# Mutating a minibinder against a TetR/AcrR family regulator

The target was a TetR/AcrR family transcriptional regulator C-terminal ligand-binding domain-containing protein from Actinomycetes.

Target sequence: MPDGGTYEADLRAFLAATFALGSRPQVVELLRALMAEAQINAAFGERFRETFLAQRRAALGTIVERAVARGELPSGLTSQTVIDIVFGTLWYRVLAAHRPVDQALIDELVTVLTTRRQS

Starting minibinder sequence: DKRRREEEELRRALEEFLEEAEERIERLGSDGGDFSGDDSRRPIFRALYRAIKEAFDDDGSDLKLLLFIYELAAIFIASEEEEAEQ

A model of the two together, with the target as the first chain:
Amino acid sequence: MPDGGTYEADLRAFLAATFALGSRPQVVELLRALMAEAQINAAFGERFRETFLAQRRAALGTIVERAVARGELPSGLTSQTVIDIVFGTLWYRVLAAHRPVDQALIDELVTVLTTRRQS
Amino acid sequence: DKRRREEEELRRALEEFLEEAEERIERLGSDGGDFSGDDSRRPIFRALYRAIKEAFDDDGSDLKLLLFIYELAAIFIASEEEEAEQ
């Protein structure tokens, strides 16, 4: 019964699964190329955003909305902001910083996004 | 060992699809294995070709990687075929 059933467990599982692929060199190269193509090819860009990207955002959205319903989302954070932080950090690492998405990043994101000591 | 047999069958089916996708991407792109010029679409053709080729050549690739590459290739191919019909 490995299902977490809590916001922290669900978020950690999502990040682990998502970032495992993003840490592989050939996947990183592919992600860079896809995002570049999405910026200059309108048809591909729309399809990429409406399918691939939207599906990943929706999966995280489900986790975060359950956390809101259970009172587990820290005050001062919205569902949108959590989602933007997760994918913004991923894409920044991939596209701009060229730094790996690794376990240390996962641990820090989970801590930041689940800590209830806001205001 | 039903689960292992099902995984092997899925892997084989995905590899066949990726071989077909590789041929399609090569036909759609202008890259015959060389990198030249500054065509803004060459990075995506090159990246997909390499990812598919490496997944096909690496018997150790896990199923999640194969499915991920498959999804991306299918999205790109569908987009290119839709655009060509216009």
């Amino acid at each position: 019964m490995p299902d977490g059933g809590t916001y922290e467990a669900d978020l950690r599982a999502f990040l682990a699964a998502t970032f495992a692929l993003g840490s592989r060199p050939q996947v990183v190269e592919l992600l860079r190329a896809l995002m570049a193509e999405a910026q200059i090819n309108a048809a591909f860009g729309e399809r990429f955003r409406e399918t691939f990207l939207a599906q990943r955002r929706a999966a995280l959205g489900t986790i975060v909305e359950r956390a809101v319903a259970r009172g587990e989302l820290p005050s001062g954070l919205t569902s949108q902001t959590v989602i933007d932080i997760v994918f913004g950090t991923l894409w920044y690492r991939v596209l701009a910083a060229h730094r790996p998405v690794d376990q240390a990043l996962i641990d820090e994101l989970v801590t930041v996004l689940t800590t209830r000591r806001q205001s | 060992d039903k689960r292992r047999r099902e995984e092997e069958e899925l892997r084989r089916a995905l590899e066949e699809f990726l071989e077909e996708a590789e041929e399609r991407i090569e036909r759609l792109g202008s890259d015959g294995g060389d990198f030249s010029g500054d065509d803004s679409r060459r990075p995506i053709f090159r990246a997909l070709y390499r990812a598919i080729k490496e997944a096909f050549d690496d018997d150790g690739s896990d199923l999640k990687l194969l499915l991920f590459i498959y999804e991306l290739a299918a999205i790109f191919i569908a987009s290119e075929e839709e655009e060509a019909e216009q």

All structures and binding effects described here were predicted computationally rather than measured.

## I44→A, L72→Y and A78→Q

Binder I44, in helix 2, lay against target A33, L34 and E37. In helix 3, L72 contacted target L30, L34 and F52, while A78 grazed target R47. Predicted affinity fell sharply, and the starting design remained the parent sequence. No reliable pose emerged. Alanine may have removed useful packing, or tyrosine may have crowded a nonpolar patch.

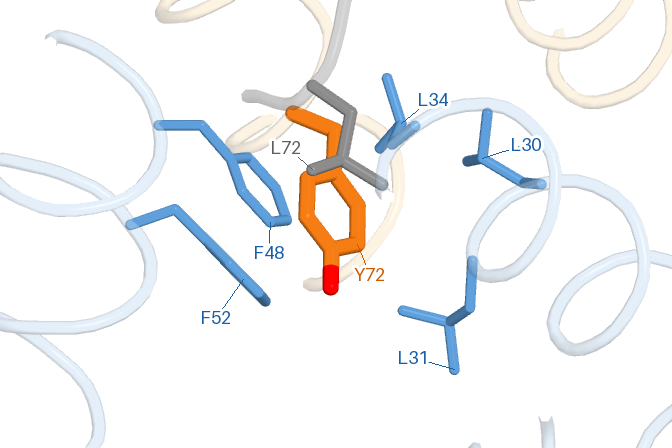
L72→Y beside target L30, L34 and F52, with the old side chain gray, the new one orange and target residues blue. The close-ups each come from a single predicted structure, whose polar contacts are dashed; a bond that most other predictions lack is treated as absent in the text.

## L48→I, A51→V and L65→Y

In binder helix 2, L48 rested on target L30, which A51 only brushed. L65, in helix 3, met target L21 and R24. The modelled complex bound far more tightly, and this variant became the parent sequence.

I48 still met target L30, V51 engaged target Q26 and V27, and Y65 added target V27 to the leucine's contacts. Binder L72 and F76 gained target L31 and L34, respectively, although E71 lost its salt bridge to target R56. The larger side chains plausibly filled space around target V27, but no mutation was tested alone.

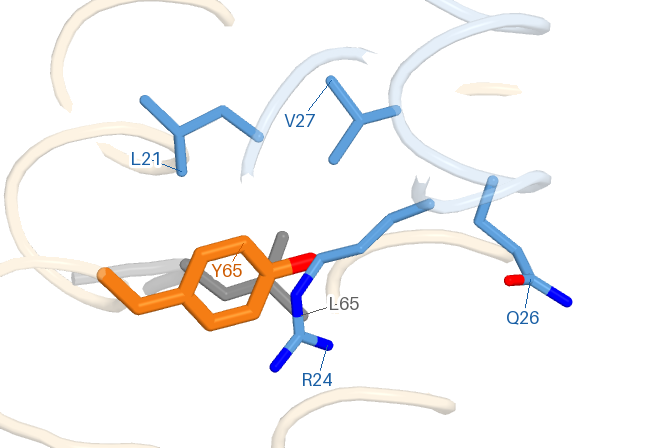
L65→Y with target L21, R24, Q26 and V27.

## S40→R, F68→L and S79→T

Binder loop residue S40 skimmed target E37. In helix 3, F68 contacted target L21, V27 and F52, and S79 grazed target F44 and R47. The predicted effect was much weaker binding, and the variant was discarded. R40 formed a salt bridge with target E37 and T79 a hydrogen bond with target R47, but L68 retained only target L21. Lost aromatic packing may have outweighed the polar gains.

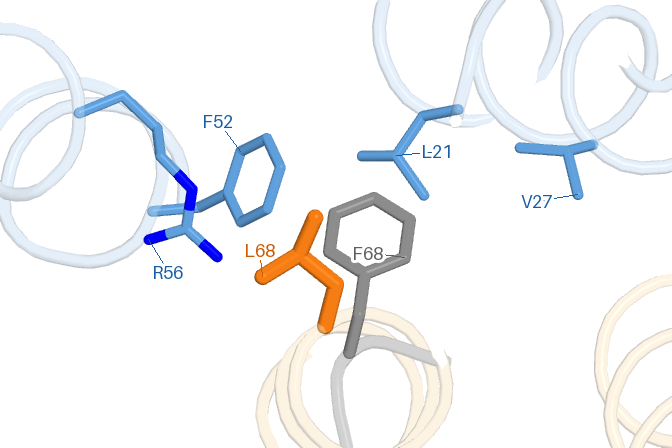
F68→L with target L21, V27, F52 and R56.

## A78→K and S79→T

These neighbors in binder helix 3 both lightly touched target R47, and S79 also brushed target F44. Computed affinity showed a steep decline from the parent sequence, which was retained. The binder could not be placed confidently, so repulsion between the lysine and target R47 was only a possible explanation.

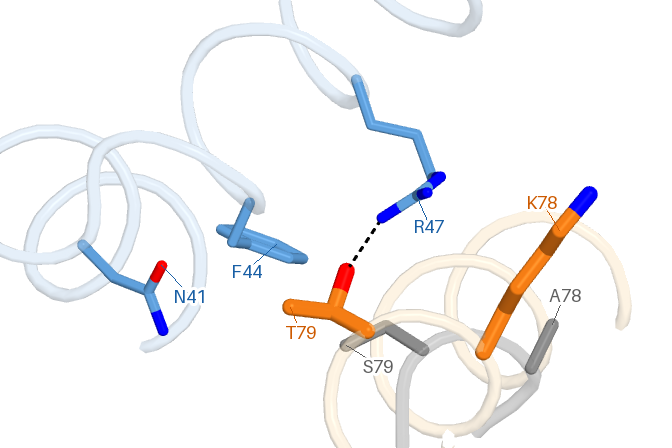
S79→T and A78→K with target N41, F44 and R47.

## E6→K and K64→P

Neither binder E6, in helix 1, nor K64, in helix 3, contacted the target consistently. The variant's expected affinity sank far below that of the parent sequence. The new residues also lacked steady contacts, and shifts elsewhere explained little. Proline, which has no backbone amide hydrogen, may have distorted the helix next to binder Y65.

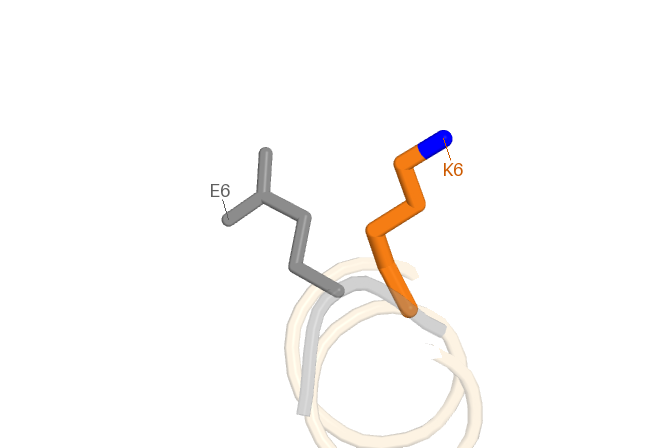
E6→K, with the old binder laid onto the new pose and no target residue near enough to draw.

## S40→D, I44→T and L72→A

Binder S40 grazed target E37, I44 met target A33 and E37, and L72 nestled among target L30, L31, L34 and F52. Predicted affinity dropped steeply. D40 had no steady partner, T44 kept only target E37, and A72 only target L30. Alanine probably left the hydrophobic center underfilled, while aspartate may have been repelled by target E37.

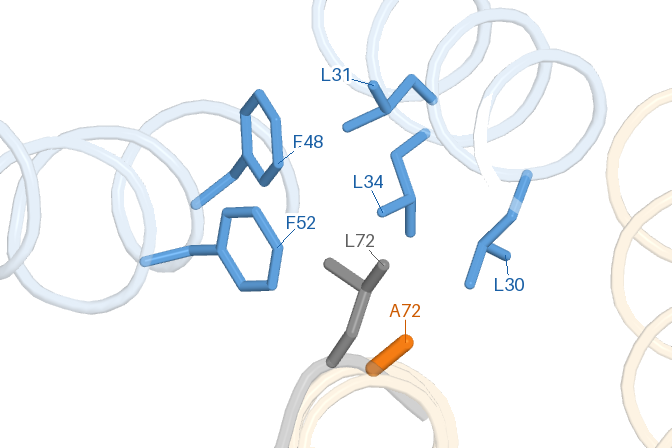
L72→A with target L30, L31, L34 and F52.

## F68→L and S79→T

This pair recurred without S40→R. Binder F68 spanned target L21, V27 and F52, while S79 skimmed target F44 and R47. The modelled complex bound much less tightly than with the parent sequence, so the earlier loss had not required the arginine. L68 lost target V27, whereas T79 lay against target F44 and hydrogen-bonded to target R47. Either the missing ring or threonine's poor fit to helices could have been responsible.

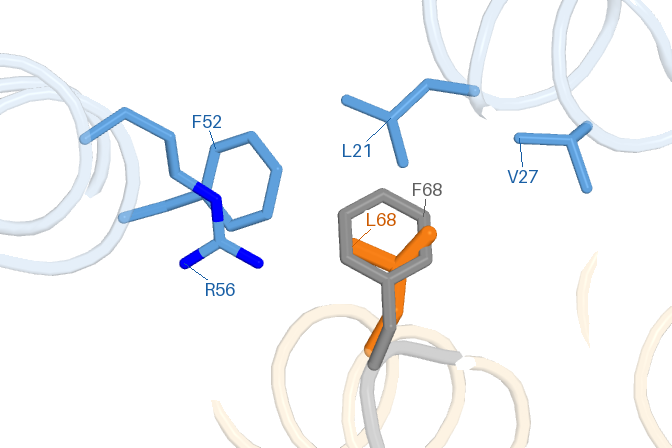
F68→L beside target L21, V27 and F52.

## Y65→F, F68→V and A78→T

Along binder helix 3, Y65 contacted target L21, R24 and V27, F68 met target L21, V27 and F52, and A78 brushed target R47. Binding was predicted to become far weaker. No dependable pose was obtained. Valine may have been too short to replace the ring, and two new β-branched residues may have destabilized the helix.

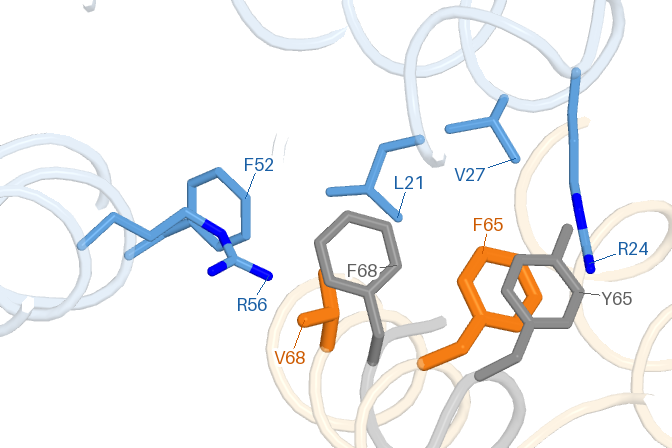
F68→V and Y65→F with target L21, R24, V27 and F52.

## S40→R and E71→Q

Binder S40, in the loop, scarcely reached target E37, and E71, in helix 3, only grazed target R56. Computed affinity showed an improvement, and both mutations entered the parent sequence.

R40 lay against target E37 and I40 and formed a salt bridge with the glutamate, while Q71 had no steady contact. Arginine's reach and positive charge offered the likelier explanation, although removing the charge at binder position 71 may also have contributed.

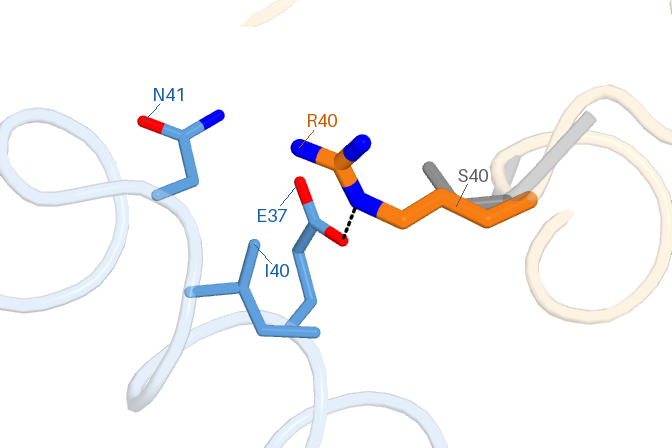
S40→R with target E37, I40 and N41.

## A47→L, I69→V and F76→I

Binder A47, in helix 2, sat against target E29 and L30. In helix 3, I69 brushed target V27, and F76 bridged target L34 and F44. Predicted affinity went down sharply, leaving the parent sequence unchanged. L47 found no new partners, V69 had no steady contact, and I76 lost target F44. The salt bridge from binder R50 to target E29 also disappeared. Crowding at 47 and reduced reach at 76 were both plausible causes.

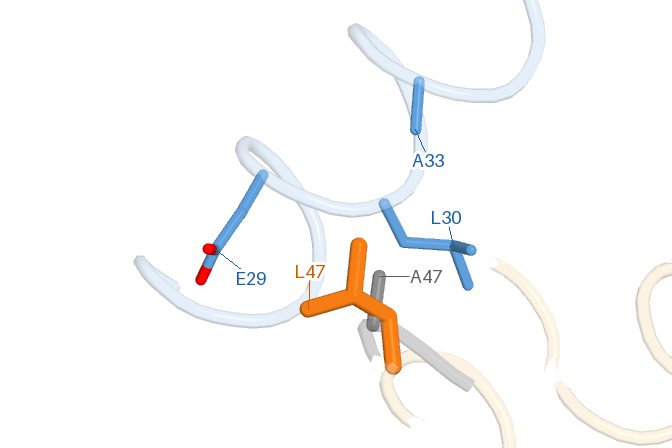
A47→L with target E29, L30 and A33.

## A47→L and S79→T

Binder A47 contacted target E29 and L30, and S79 lightly touched target F44 and R47. The complex was predicted to bind far less tightly. L47 kept the same partners, while T79 met target A43 and F44 and hydrogen-bonded to target R47. However, binder V51 lost target V27 and L72 lost target L31, suggesting that the added bulk disturbed how the helices were seated.

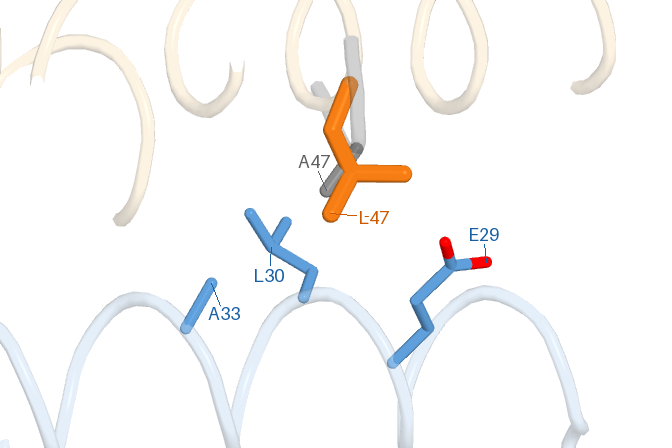
A47→L beside target E29, L30 and A33.

## F45→A, F76→Y and S79→T

Binder F45, in helix 2, had no steady target contact. F76 rested on target L34 and F44, and S79 grazed target F44 and R47. The expected effect was much weaker binding. Y76 merely brushed target F44, although T79 again hydrogen-bonded to target R47. The tyrosine hydroxyl may have suited this nonpolar site poorly, and removing F45 may have loosened the binder's own fold.

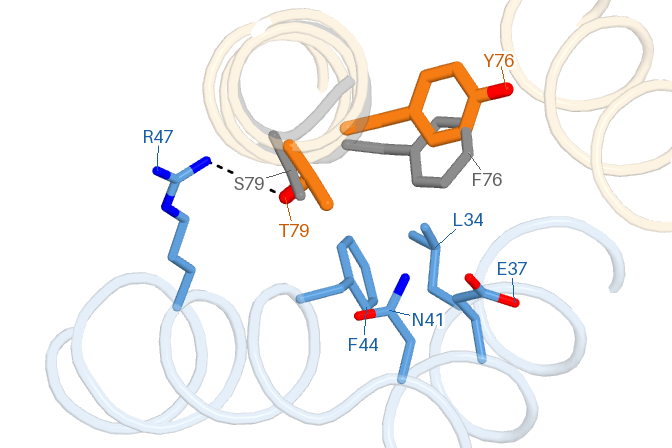
S79→T and F76→Y with target L34, F44 and R47.

## G60→E and S79→T

Binder loop residue G60 made no lasting target contact, while S79 skimmed target F44 and R47. Computed affinity declined greatly from the parent sequence. E60 found no steady partner and T79 engaged target F44 and R47, but binder A47 lost target E29 and L30, and V51 lost target V27. The loop may have needed glycine's flexibility, though threonine was also suspect, having accompanied a large predicted loss each time.

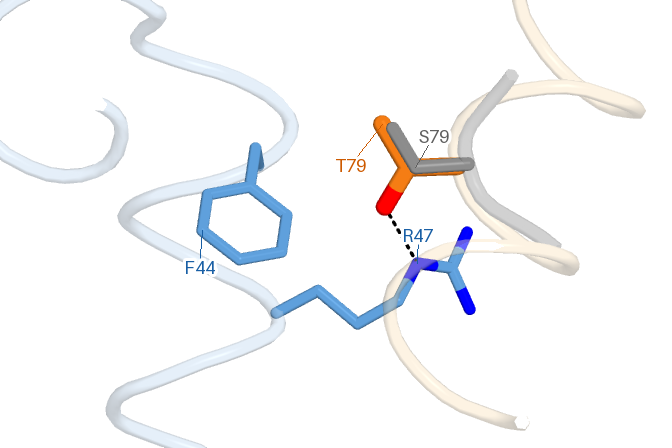
S79→T with target F44 and R47.

## E6→K, R46→K and A47→L

Binder E6 and the helix 2 residue R46 lacked steady target contacts, whereas A47 met target E29 and L30. The variant's predicted affinity sank far below that of the parent sequence. Neither lysine engaged the target, and L47 kept alanine's partners. Binder V51 lost target V27 and F76 lost target L34, again consistent with leucine displacing other packing, although the lysines could not be ruled out.

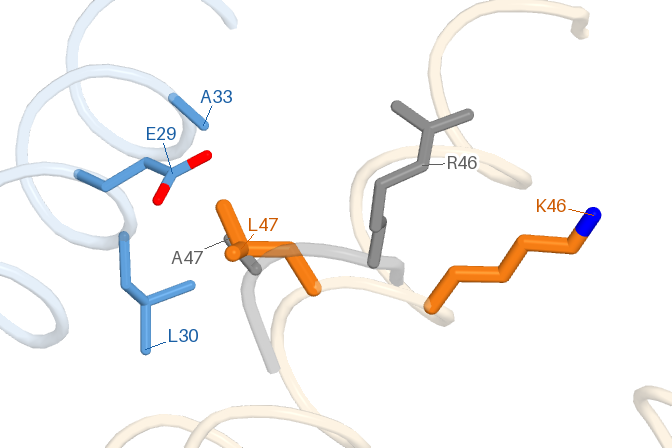
A47→L and R46→K with target E29, L30 and A33.

## A47→L and F76→Y

Binder A47 lay against target E29 and L30, and F76 against target L34 and F44. Predicted affinity went down. Both replacements kept those partners, and binder helix 3 gained contacts, but in helix 2, I48, V51 and E54 lost target L30, V27 and Q26, respectively. The larger residue at 47 may have propped that helix away from the target.

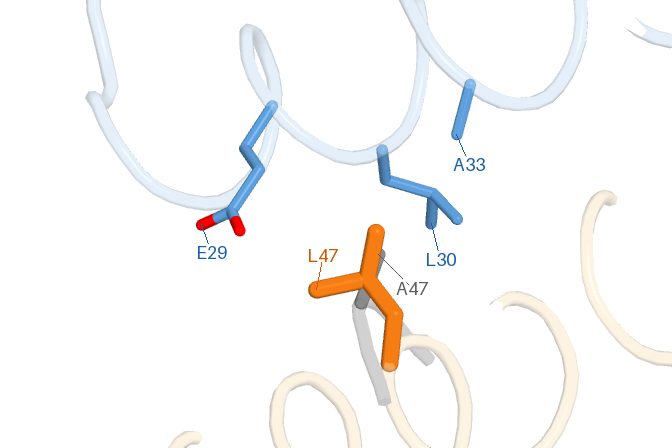
A47→L near target E29, L30 and A33.

## Y65→F and F68→L

Both binder rings contacted target L21 and V27, with Y65 also reaching target R24 and F68 reaching target F52 and R56. The modelled complex bound much less tightly. Without a trustworthy pose, contacts could not explain the result. It matched the earlier losses with leucine at 68, leaving the importance of the tyrosine hydroxyl unresolved.

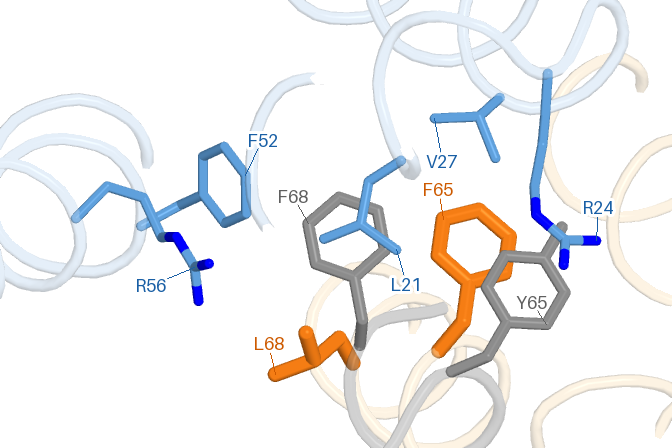
F68→L and Y65→F, with the variant laid onto the earlier design's pose, beside target L21, R24, V27 and F52.

## R40→M and F76→Y

Binder R40 paired with target E37 and touched target I40, while F76 spanned target L34 and F44. Binding was expected to become far weaker. M40 made no steady contact, and Y76 only grazed target F44. Uncharged methionine could not preserve the salt bridge, which probably compounded the poorer packing at 76.

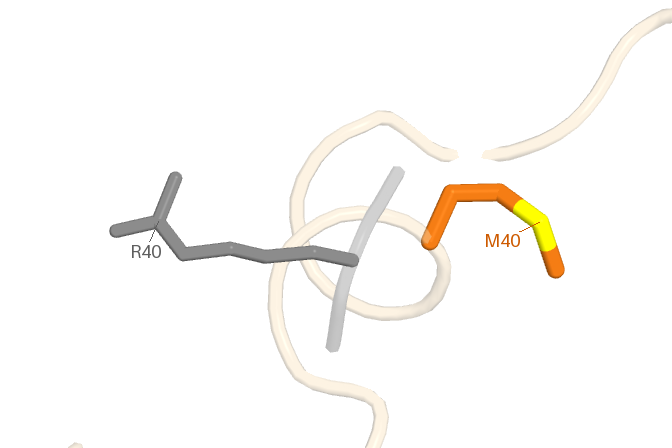
R40→M, with the old binder laid onto the new pose and no target residue close enough to show.

## I48→V and F68→H

Binder I48 rested on target L30, and F68 on target L21, V27, F52 and R56. The variant's computed affinity fell far below that of the parent sequence. V48 retained target L30. H68 hydrogen-bonded to target R56 but lost target V27 and F52, suggesting that a smaller, polar ring covered this hydrophobic patch poorly. Shortening residue 48 may also have mattered.

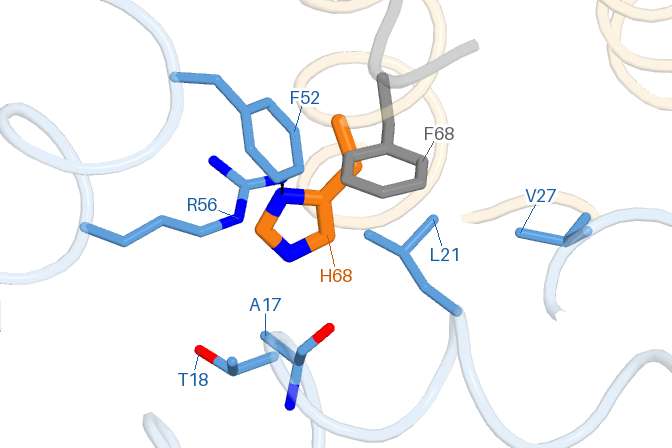
F68→H with target L21, V27, F52 and R56.

## The design carrying S40→R, L48→I, A51→V, L65→Y and E71→Q

The best design overall combined these five mutations. It had a confidently modelled interface and was predicted to bind far more strongly than the starting minibinder.

Final sequence: DKRRREEEELRRALEEFLEEAEERIERLGSDGGDFSGDDRRRPIFRAIYRVIKEAFDDDGSDLKYLLFIYQLAAIFIASEEEEAEQ

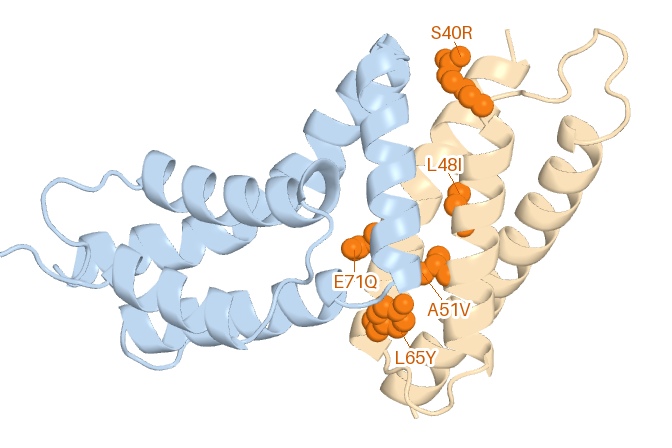
The whole final complex, with the target pale blue, the binder pale orange and side chains that differ from the start as orange spheres.

The predictions favored a broad hydrophobic face on binder helix 3. Aromatic Y65 and F68 covered target L21 and V27, L72 sat among target L30, L31, L34 and F52, and I75 and F76 met target F44. On binder helix 2, they favored compact nonpolar residues: I44 against target E37, a small A47 and I48 against target L30, and V51 against target Q26 and V27. Complementary charges bordered this face, pairing binder R40, R50 and E82 with target E37, E29 and R47, respectively.

The predictions disfavored variants with smaller residues at binder positions 44, 68 or 72, tyrosine or isoleucine at 76, leucine at 47, threonine at 79, or proline at 64. Because mutations always came in groups, these cautions rested on combinations and were firmest where the pattern recurred, as at 47, 68 and 79. Overall, the models favored keeping both helices closely packed on the target's nonpolar surface over gaining hydrogen bonds at its edge.